The target is a class I SAM-dependent DNA methyltransferase from Gammaproteobacteria. Its binding site spans helices, strands and loops, and the binder is a 117-residue nanobody.

Target sequence: MPEKTWGDYAESWDSNDAAIDYAQHAFESLAPLLAAIDDGTARVLDFGCGTGLLTEKLSPRVGTIFALDPSEKMIAVLEAKQLANVETITSLLSPDLISTNARLHNRFDLIVASSALAFVPDYPHTVHLLASLLKDNGYLVQWDWLLEDGDTGPGFTEAELHTSFELAQLTDIQVTRPFSMQMEGTRLPVVMAVGINRR

Starting nanobody: EVQLVESGGGLVQPGGSLTLSCAASGFDISWYVMAWYRQAPGKKRELVAYIFGRVFKGYMKSVKGRFTISRDNAKNSVYLQMNSLRAEDTAVYYCAAHKFYSDDDYWGQGTLVTVSS

In silico complex, binder last:
Amino acid sequence: MPEKTWGDYAESWDSNDAAIDYAQHAFESLAPLLAAIDDGTARVLDFGCGTGLLTEKLSPRVGTIFALDPSEKMIAVLEAKQLANVETITSLLSPDLISTNARLHNRFDLIVASSALAFVPDYPHTVHLLASLLKDNGYLVQWDWLLEDGDTGPGFTEAELHTSFELAQLTDIQVTRPFSMQMEGTRLPVVMAVGINRR
Amino acid sequence: EVQLVESGGGLVQPGGSLTLSCAASGFDISWYVMAWYRQAPGKKRELVAYIFGRVFKGYMKSVKGRFTISRDNAKNSVYLQMNSLRAEDTAVYYCAAHKFYSDDDYWGQGTLVTVSS
Repeated sequence: MPEKTWGDYAESWDSNDAAIDYAQHAFESLAPLLAAIDDGTARVLDFGCGTGLLTEKLSPRVGTIFALDPSEKMIAVLEAKQLANVETITSLLSPDLISTNARLHNRFDLIVASSALAFVPDYPHTVHLLASLLKDNGYLVQWDWLLEDGDTGPGFTEAELHTSFELAQLTDIQVTRPFSMQMEGTRLPVVMAVGINRR
Repeated sequence: EVQLVESGGGLVQPGGSLTLSCAASGFDISWYVMAWYRQAPGKKRELVAYIFGRVFKGYMKSVKGRFTISRDNAKNSVYLQMNSLRAEDTAVYYCAAHKFYSDDDYWGQGTLVTVSS
């Protein structure tokens, strides 16, 4: 199928009102944490960054962002934003990537994953890899759809999030519901997990 | 085996309505961006509407307010309700699925919609 039709989707996503609102709410839910670490020098990984709706909100607050997504077309939209302190990595995350990419060798003060981790093939393993990339006292933050009884598709229960963060040896784990989105009269909660690397 | 099968196309007068259906097999649509594209004779294929999850829907400008995309995860199907049809809506309509964090696409064979008096 033509590659250009997928590219049209990426641009449509970047201008979608609901996607923009989601990114704004996710950014706002970071405010207490950003106040604690935001001295203009933080080194951030944006895992599954997509077109960079969250990336562009973080860029003015932190030192450097490394934005990782396997989709060339999503990354192209982010790169077109010309954010001076953002470096992109077009790849899946793997132990092999970590060992060979110098940009991942220096650990991160903050790792964010907004609507990304539900799509990885092995969620607990991916959380473990991300935790291994944190500096001492670094934060992992995840937002995804909350799954409740009877729900299907991408998302997590609060227990799944907490258990996986614990298994990755993150501490001070907090799982909250910072905002909801509205659709056809249904409120769809977003769950947020925060964990700290204290090793 | 992955398949996307469109149905519901046909001949309709201007101002009329049609509902297109896309039945998916071989994968679970709840994990994908599902989309409708169309291609008129001599024109490039263009994105008409997409749906991801229950919240994220997008529409091209010329159809916004007239077309509604929806999905039924239990039936593994996606729909396009087309109202207030115009001659310029005449096209072959394609169902497509995009896996997040991948450039892989699945496409149906298309269903013809003709809007003519």

All structures and effects on binding described here are computed predictions, not measurements. Numbering runs sequentially along each chain, and residues belong to the binder unless marked as the target's. Each mutant is made from and compared with the template, the best design so far.

What do p.Val55Met, p.Phe100Arg and p.Ser102Thr do to the starting design?

Result: They are predicted to strengthen binding, and this mutant becomes the template. In CDR2, the longer Met55 adds target Met181 to its hydrophobic contacts. In CDR3, Arg100 forms a salt bridge with target Asp69 and hydrogen bonds to the target backbone. Either could contribute, while Thr102 makes no lasting contact.

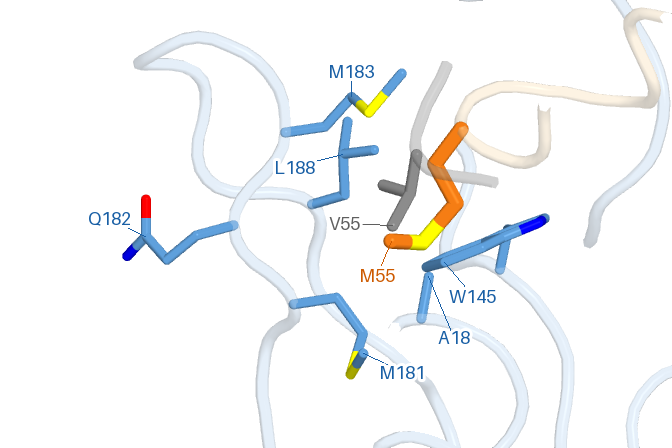
Substitution p.Val55Met, old side chain gray and new orange, with target Trp145, Met181 and Met183 in blue. Throughout, dashed lines are the polar contacts of just the one model drawn; the text follows the consensus of the predictions, so the two can differ.

How do p.Phe52Trp and p.Tyr101Phe fare?

Result: Predicted affinity is higher, and both are kept. Trp52 touches the same target residues as before. Phe101 adds target Phe47, Gly48 and Ala116, suggesting that this largely nonpolar pocket suits a ring without a hydroxyl.

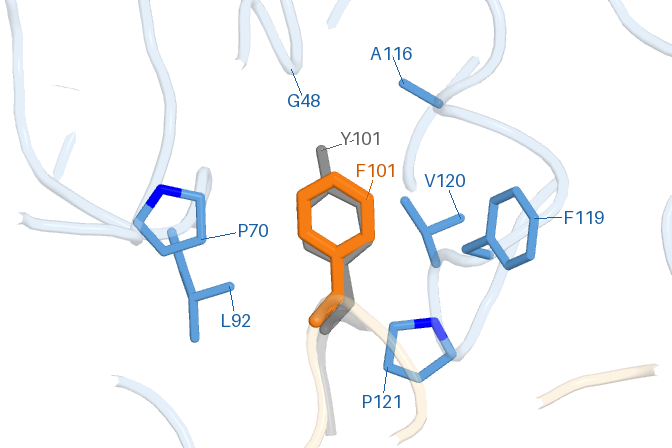
Substitution p.Tyr101Phe with target Pro70, Ala116 and Phe119.

What follows from p.Trp52Phe, p.Arg54Gly and p.Met55Val?

Result: The mutant underperforms in silico. Gly54 loses packing against target Trp145 and Leu188 and a salt bridge to target Asp151. Phe52 and Val55 give up target Trp6 and Met181, respectively, so thinner CDR2 packing is a plausible cause.

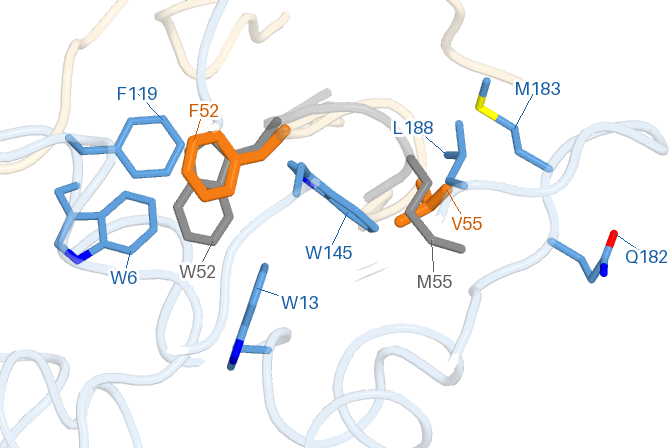
Substitutions p.Met55Val and p.Trp52Phe with target Trp6, Trp13 and Trp145.

What about p.Trp31Tyr, p.Trp52Phe, p.Gly53Tyr and p.Met55Val?

Result: Together they are expected to reduce affinity. Tyr31 gains a hydrogen bond to the target backbone, and Tyr53 meets target Phe119, Trp145 and Pro154. However, Val55 loses target Met181 and Leu188, and Arg54 leaves target Trp145, perhaps crowded by the new ring beside it.

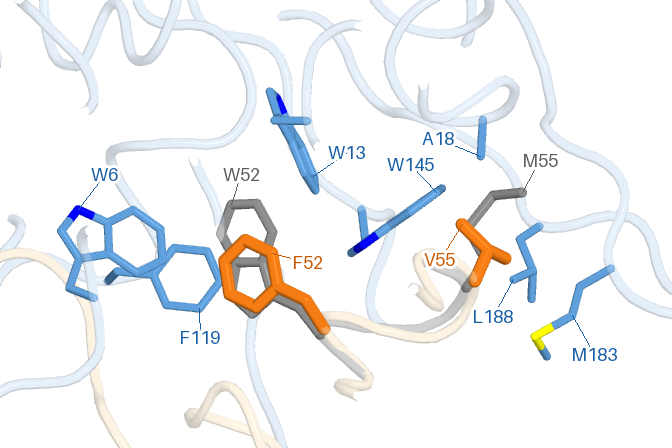
Substitutions p.Met55Val and p.Trp52Phe with target Phe119, Trp145 and Met183.

How does the template respond to p.Tyr50Leu, p.Arg54Lys and p.Asp103Gly?

Result: Predicted affinity is far lower. Leu50 cannot make tyrosine's hydrogen bond to target Ser12, and Lys54, though still positive, loses the salt bridge to target Asp151. Gly103 removes only a marginal contact but may loosen CDR3.

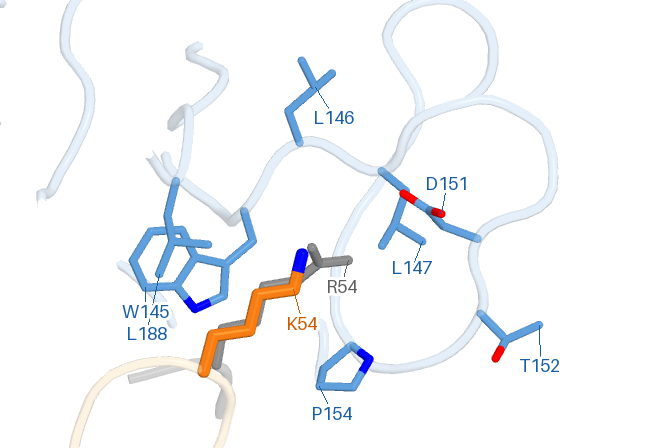
Substitution p.Arg54Lys with target Trp145, Asp151 and Leu188.

What is the effect of p.Arg54Tyr, p.Gly58Arg and p.Lys99Arg?

Result: They are predicted to weaken binding greatly. Both new arginines form hydrogen bonds, but Tyr54 merely grazes target Met183, giving up the old packing and salt bridge. That loss may outweigh the polar gains.

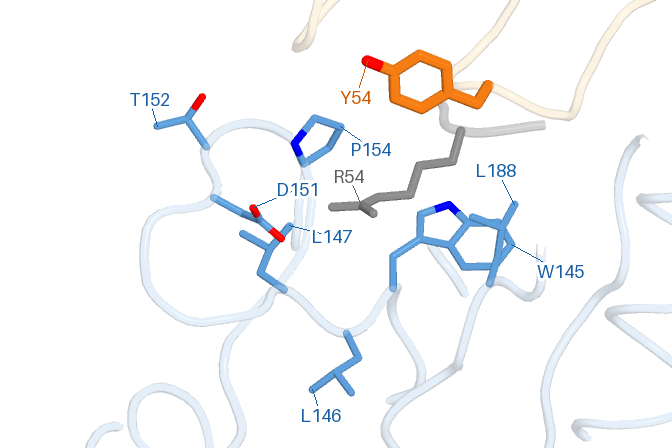
Substitution p.Arg54Tyr with target Trp145, Asp151 and Leu188.

What happens with p.Trp31Phe, p.Ala35Met, p.Trp52Phe and p.Arg54Pro?

Result: The mutant outperforms the template in silico and replaces it. Pro54 still rests against target Trp145 and Leu188 and may stiffen CDR2; the salt bridge is dispensable here. Phe31 keeps its partners, Phe52 loses target Trp6, and Met35 exchanges target Tyr9 for Thr5. Tyr50 also gains a hydrogen bond to target Asn16. No single substitution can take the credit.

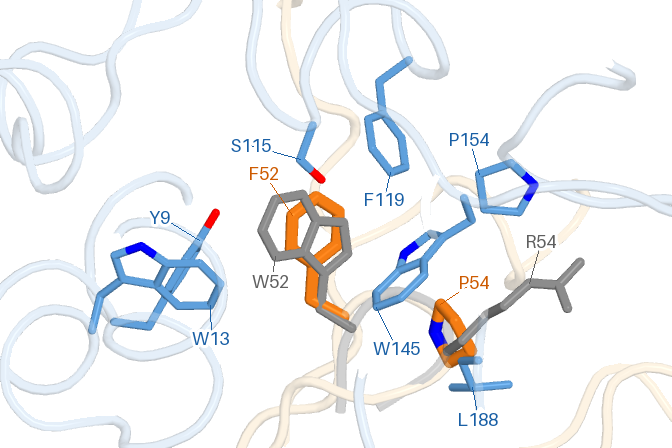
Substitutions p.Arg54Pro and p.Trp52Phe with target Trp13, Trp145 and Leu188.

How do p.Tyr50Ala, p.Phe101Tyr and p.Asp103Glu perform?

Result: They are expected to reduce affinity sharply. Ala50 loses target Trp13 and Asn16, while Tyr101 loses target Gly48 and Ala116. A new salt bridge from Glu103 to target Lys4 apparently cannot compensate.

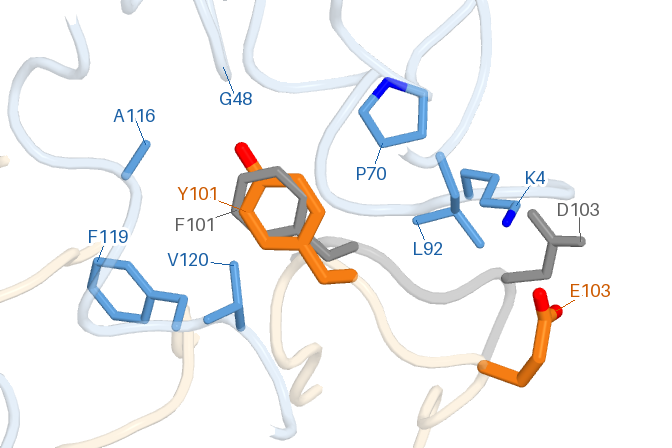
Substitutions p.Phe101Tyr and p.Asp103Glu with target Lys4, Gly48 and Ala116.

What do p.Tyr50Asn and p.Phe52Leu do?

Result: Predicted affinity is lower. Asn50 retains target Tyr9 but loses target Trp13 and Asn16, while Leu52 keeps its partners. Removing two rings probably leaves a poorer fit to this aromatic surface.

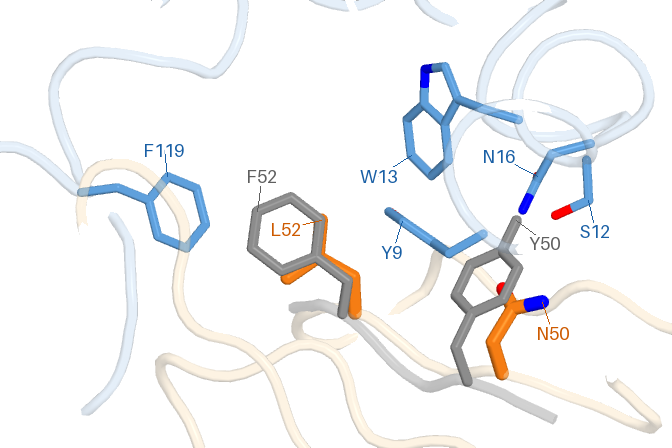
Substitutions p.Tyr50Asn and p.Phe52Leu with target Tyr9, Trp13 and Asn16.

What comes of p.Tyr32Ala, p.Lys57Ile and p.Asp103Asn?

Result: They are expected to enhance affinity and are carried forward. Ile57 keeps its backbone hydrogen bond to target Asn16 but drops a salt bridge to target Glu184. Position 32 makes no stable contact either way, and Asn103 only brushes target Pro70 and Ser71. The contacts do not explain the gain.

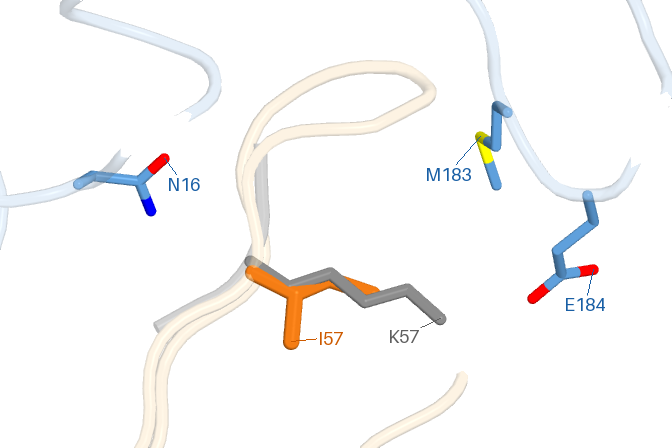
Substitution p.Lys57Ile with target Asn16, Met183 and Glu184.

How about p.Ser30Gly, p.Phe31Val, p.Phe56Arg and p.Asn103His?

Result: The mutant underperforms severely in silico, and its position on the target cannot be reliably modelled. Phe56 normally nestles among target Trp13, Ala18, Ala19, Tyr22 and Trp145. Burying a charge there is probably costly, though the other substitutions may contribute.

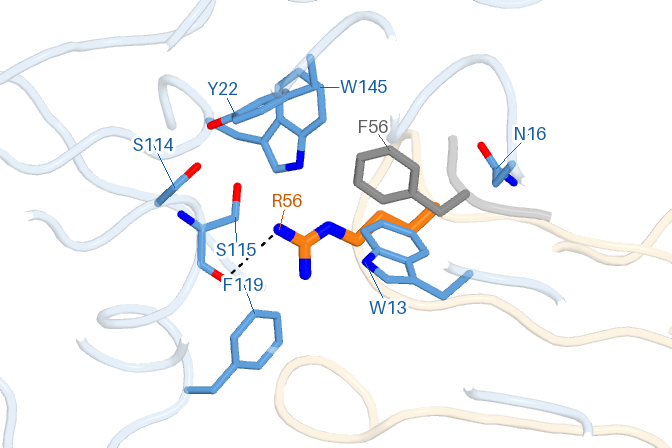
Substitution p.Phe56Arg with target Trp13, Tyr22 and Trp145.

What follows from p.Phe31Lys, p.Val33Ala, p.Phe52Tyr and p.Phe56Leu?

Result: This set is predicted to weaken binding. Leu56 reaches only target Trp13 and Asn16, probably underfilling the pocket, and Lys31 loses firm contact with target Gly153 and Pro154. Ala33 and Tyr52 both pick up target Trp6, seemingly too little in return.

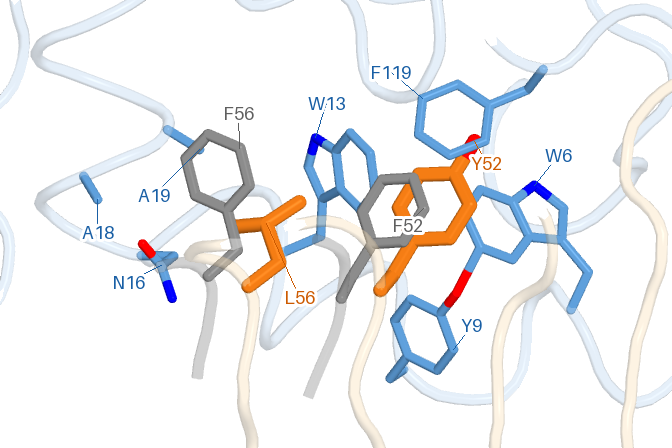
Substitutions p.Phe56Leu and p.Phe52Tyr with target Trp13, Ala18 and Ala19.

What is the effect of p.Met55Val, p.His98Asp and p.Arg100Pro?

Result: Predicted affinity is about the same, so the template stays. Val55 loses target Met181, Met183 and Leu188, Pro100 trades the salt bridge for packing on target Phe119, and Asp98 makes only faint contacts. Gains elsewhere, including Phe101 against target Leu92, may offset the losses.

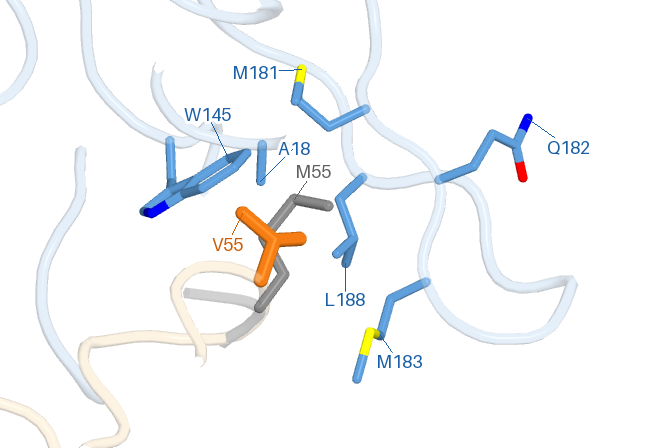
Substitution p.Met55Val with target Ala18, Trp145 and Met181.

How do p.Phe31Gln, p.Pro54Leu and p.Phe101Gln fare?

Result: Predicted affinity is much lower, and no dependable binding arrangement emerges. Polar glutamines replace the ring against target Gly153 and Pro154 and the ring in the pocket around target Phe119. Lost hydrophobic packing is a reasonable guess, but Leu54 could also matter.

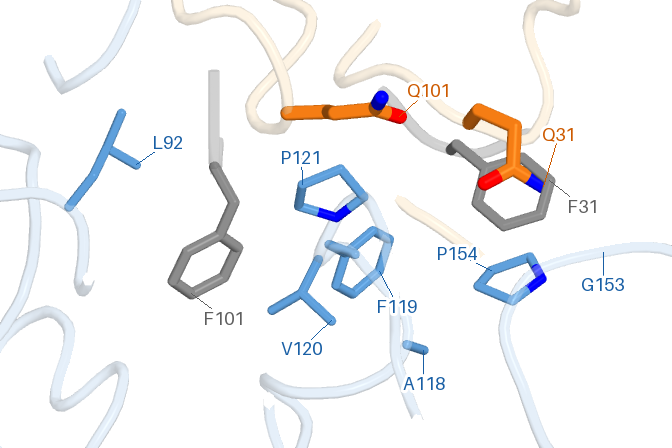
Substitutions p.Phe101Gln and p.Phe31Gln with target Phe119, Val120 and Pro154.

What happens with p.Tyr50Val, p.Pro54Tyr and p.Arg100Tyr?

Result: The mutant roughly matches the template in silico and is not kept. The nanobody shifts, and Val50 loses target Trp13 and Asn16. Tyr54 now lies against target Trp145, Pro154 and Leu188, while Tyr100 hydrogen bonds to target Asp69 and Met55's backbone to target Asn16. This rearrangement may compensate for losing Tyr50.

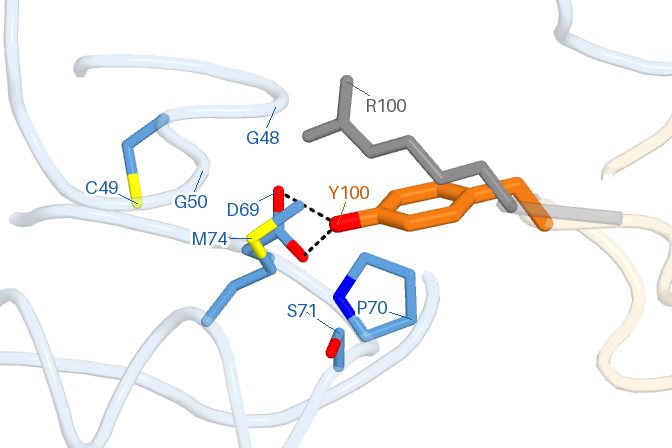
Substitution p.Arg100Tyr with target Asp69, Pro70 and Ser71.

What do p.Ser30Tyr, p.Phe101Met and p.Asp105Glu do?

Result: They are predicted to strengthen binding and are kept. Where serine hardly reaches the surface, Tyr30 in CDR1 packs along target Thr152, Gly153 and Pro154. Flexible, nonpolar Met101 preserves phenylalanine's contacts, and Glu105 just grazes target Lys4. Broader CDR1 packing may help, although its effect is not isolated.

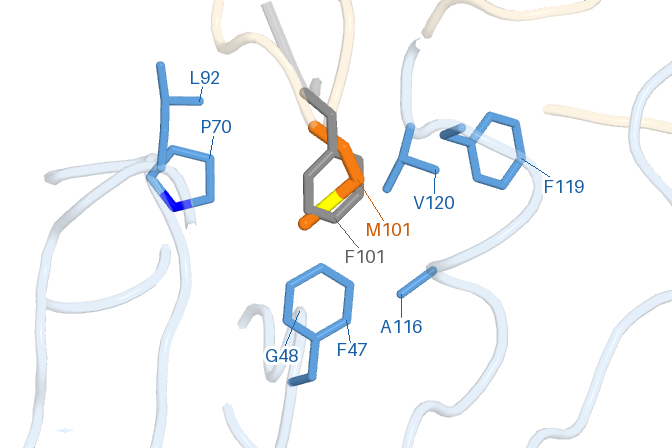
Substitution p.Phe101Met with target Phe47, Pro70 and Phe119.

This last mutant is the best design overall, with a confidently modelled interface and far higher predicted affinity than the starting nanobody.

Final sequence: EVQLVESGGGLVQPGGSLTLSCAASGFDIYFAVMMWYRQAPGKKRELVAYIFGPMFIGYMKSVKGRFTISRDNAKNSVYLQMNSLRAEDTAVYYCAAHKRMTNDEYWGQGTLVTVSS

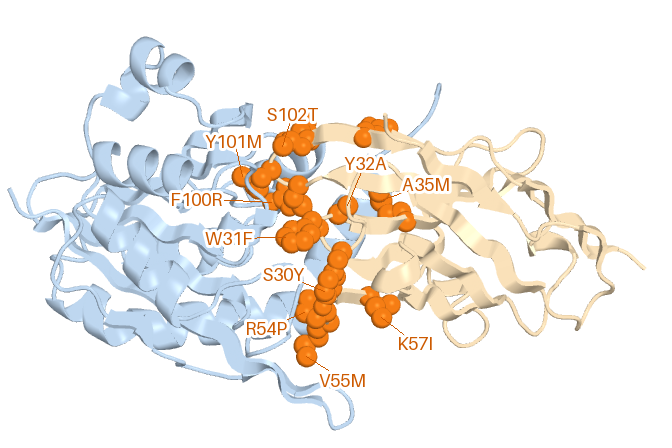
The final complex, target pale blue and binder pale orange, with side chains that differ from the start as orange spheres.

The predictions favor a largely hydrophobic interface, although every mutant combines substitutions, so individual preferences are inferred. In CDR1, they favor rings at 30 and 31 against the target loop around Pro154. In CDR2, they favor Tyr50 and an aromatic residue at 52 beside target Trp13, Phe56 filling its pocket, and Pro54 and Met55 covering target Trp145 and Leu188. In CDR3, they favor nonpolar phenylalanine or methionine at 101, with Arg100 facing target Asp69.

Tyr50, Pro54, Met55 and Arg100 can be replaced in some combinations without predicted loss, and extra salt bridges or hydrogen bonds guarantee no gain. The predictions argue against polar side chains at 101, lysine or glutamine at 31, charged or smaller residues at 56, and stripping packing from 50 or 54 without compensating contacts.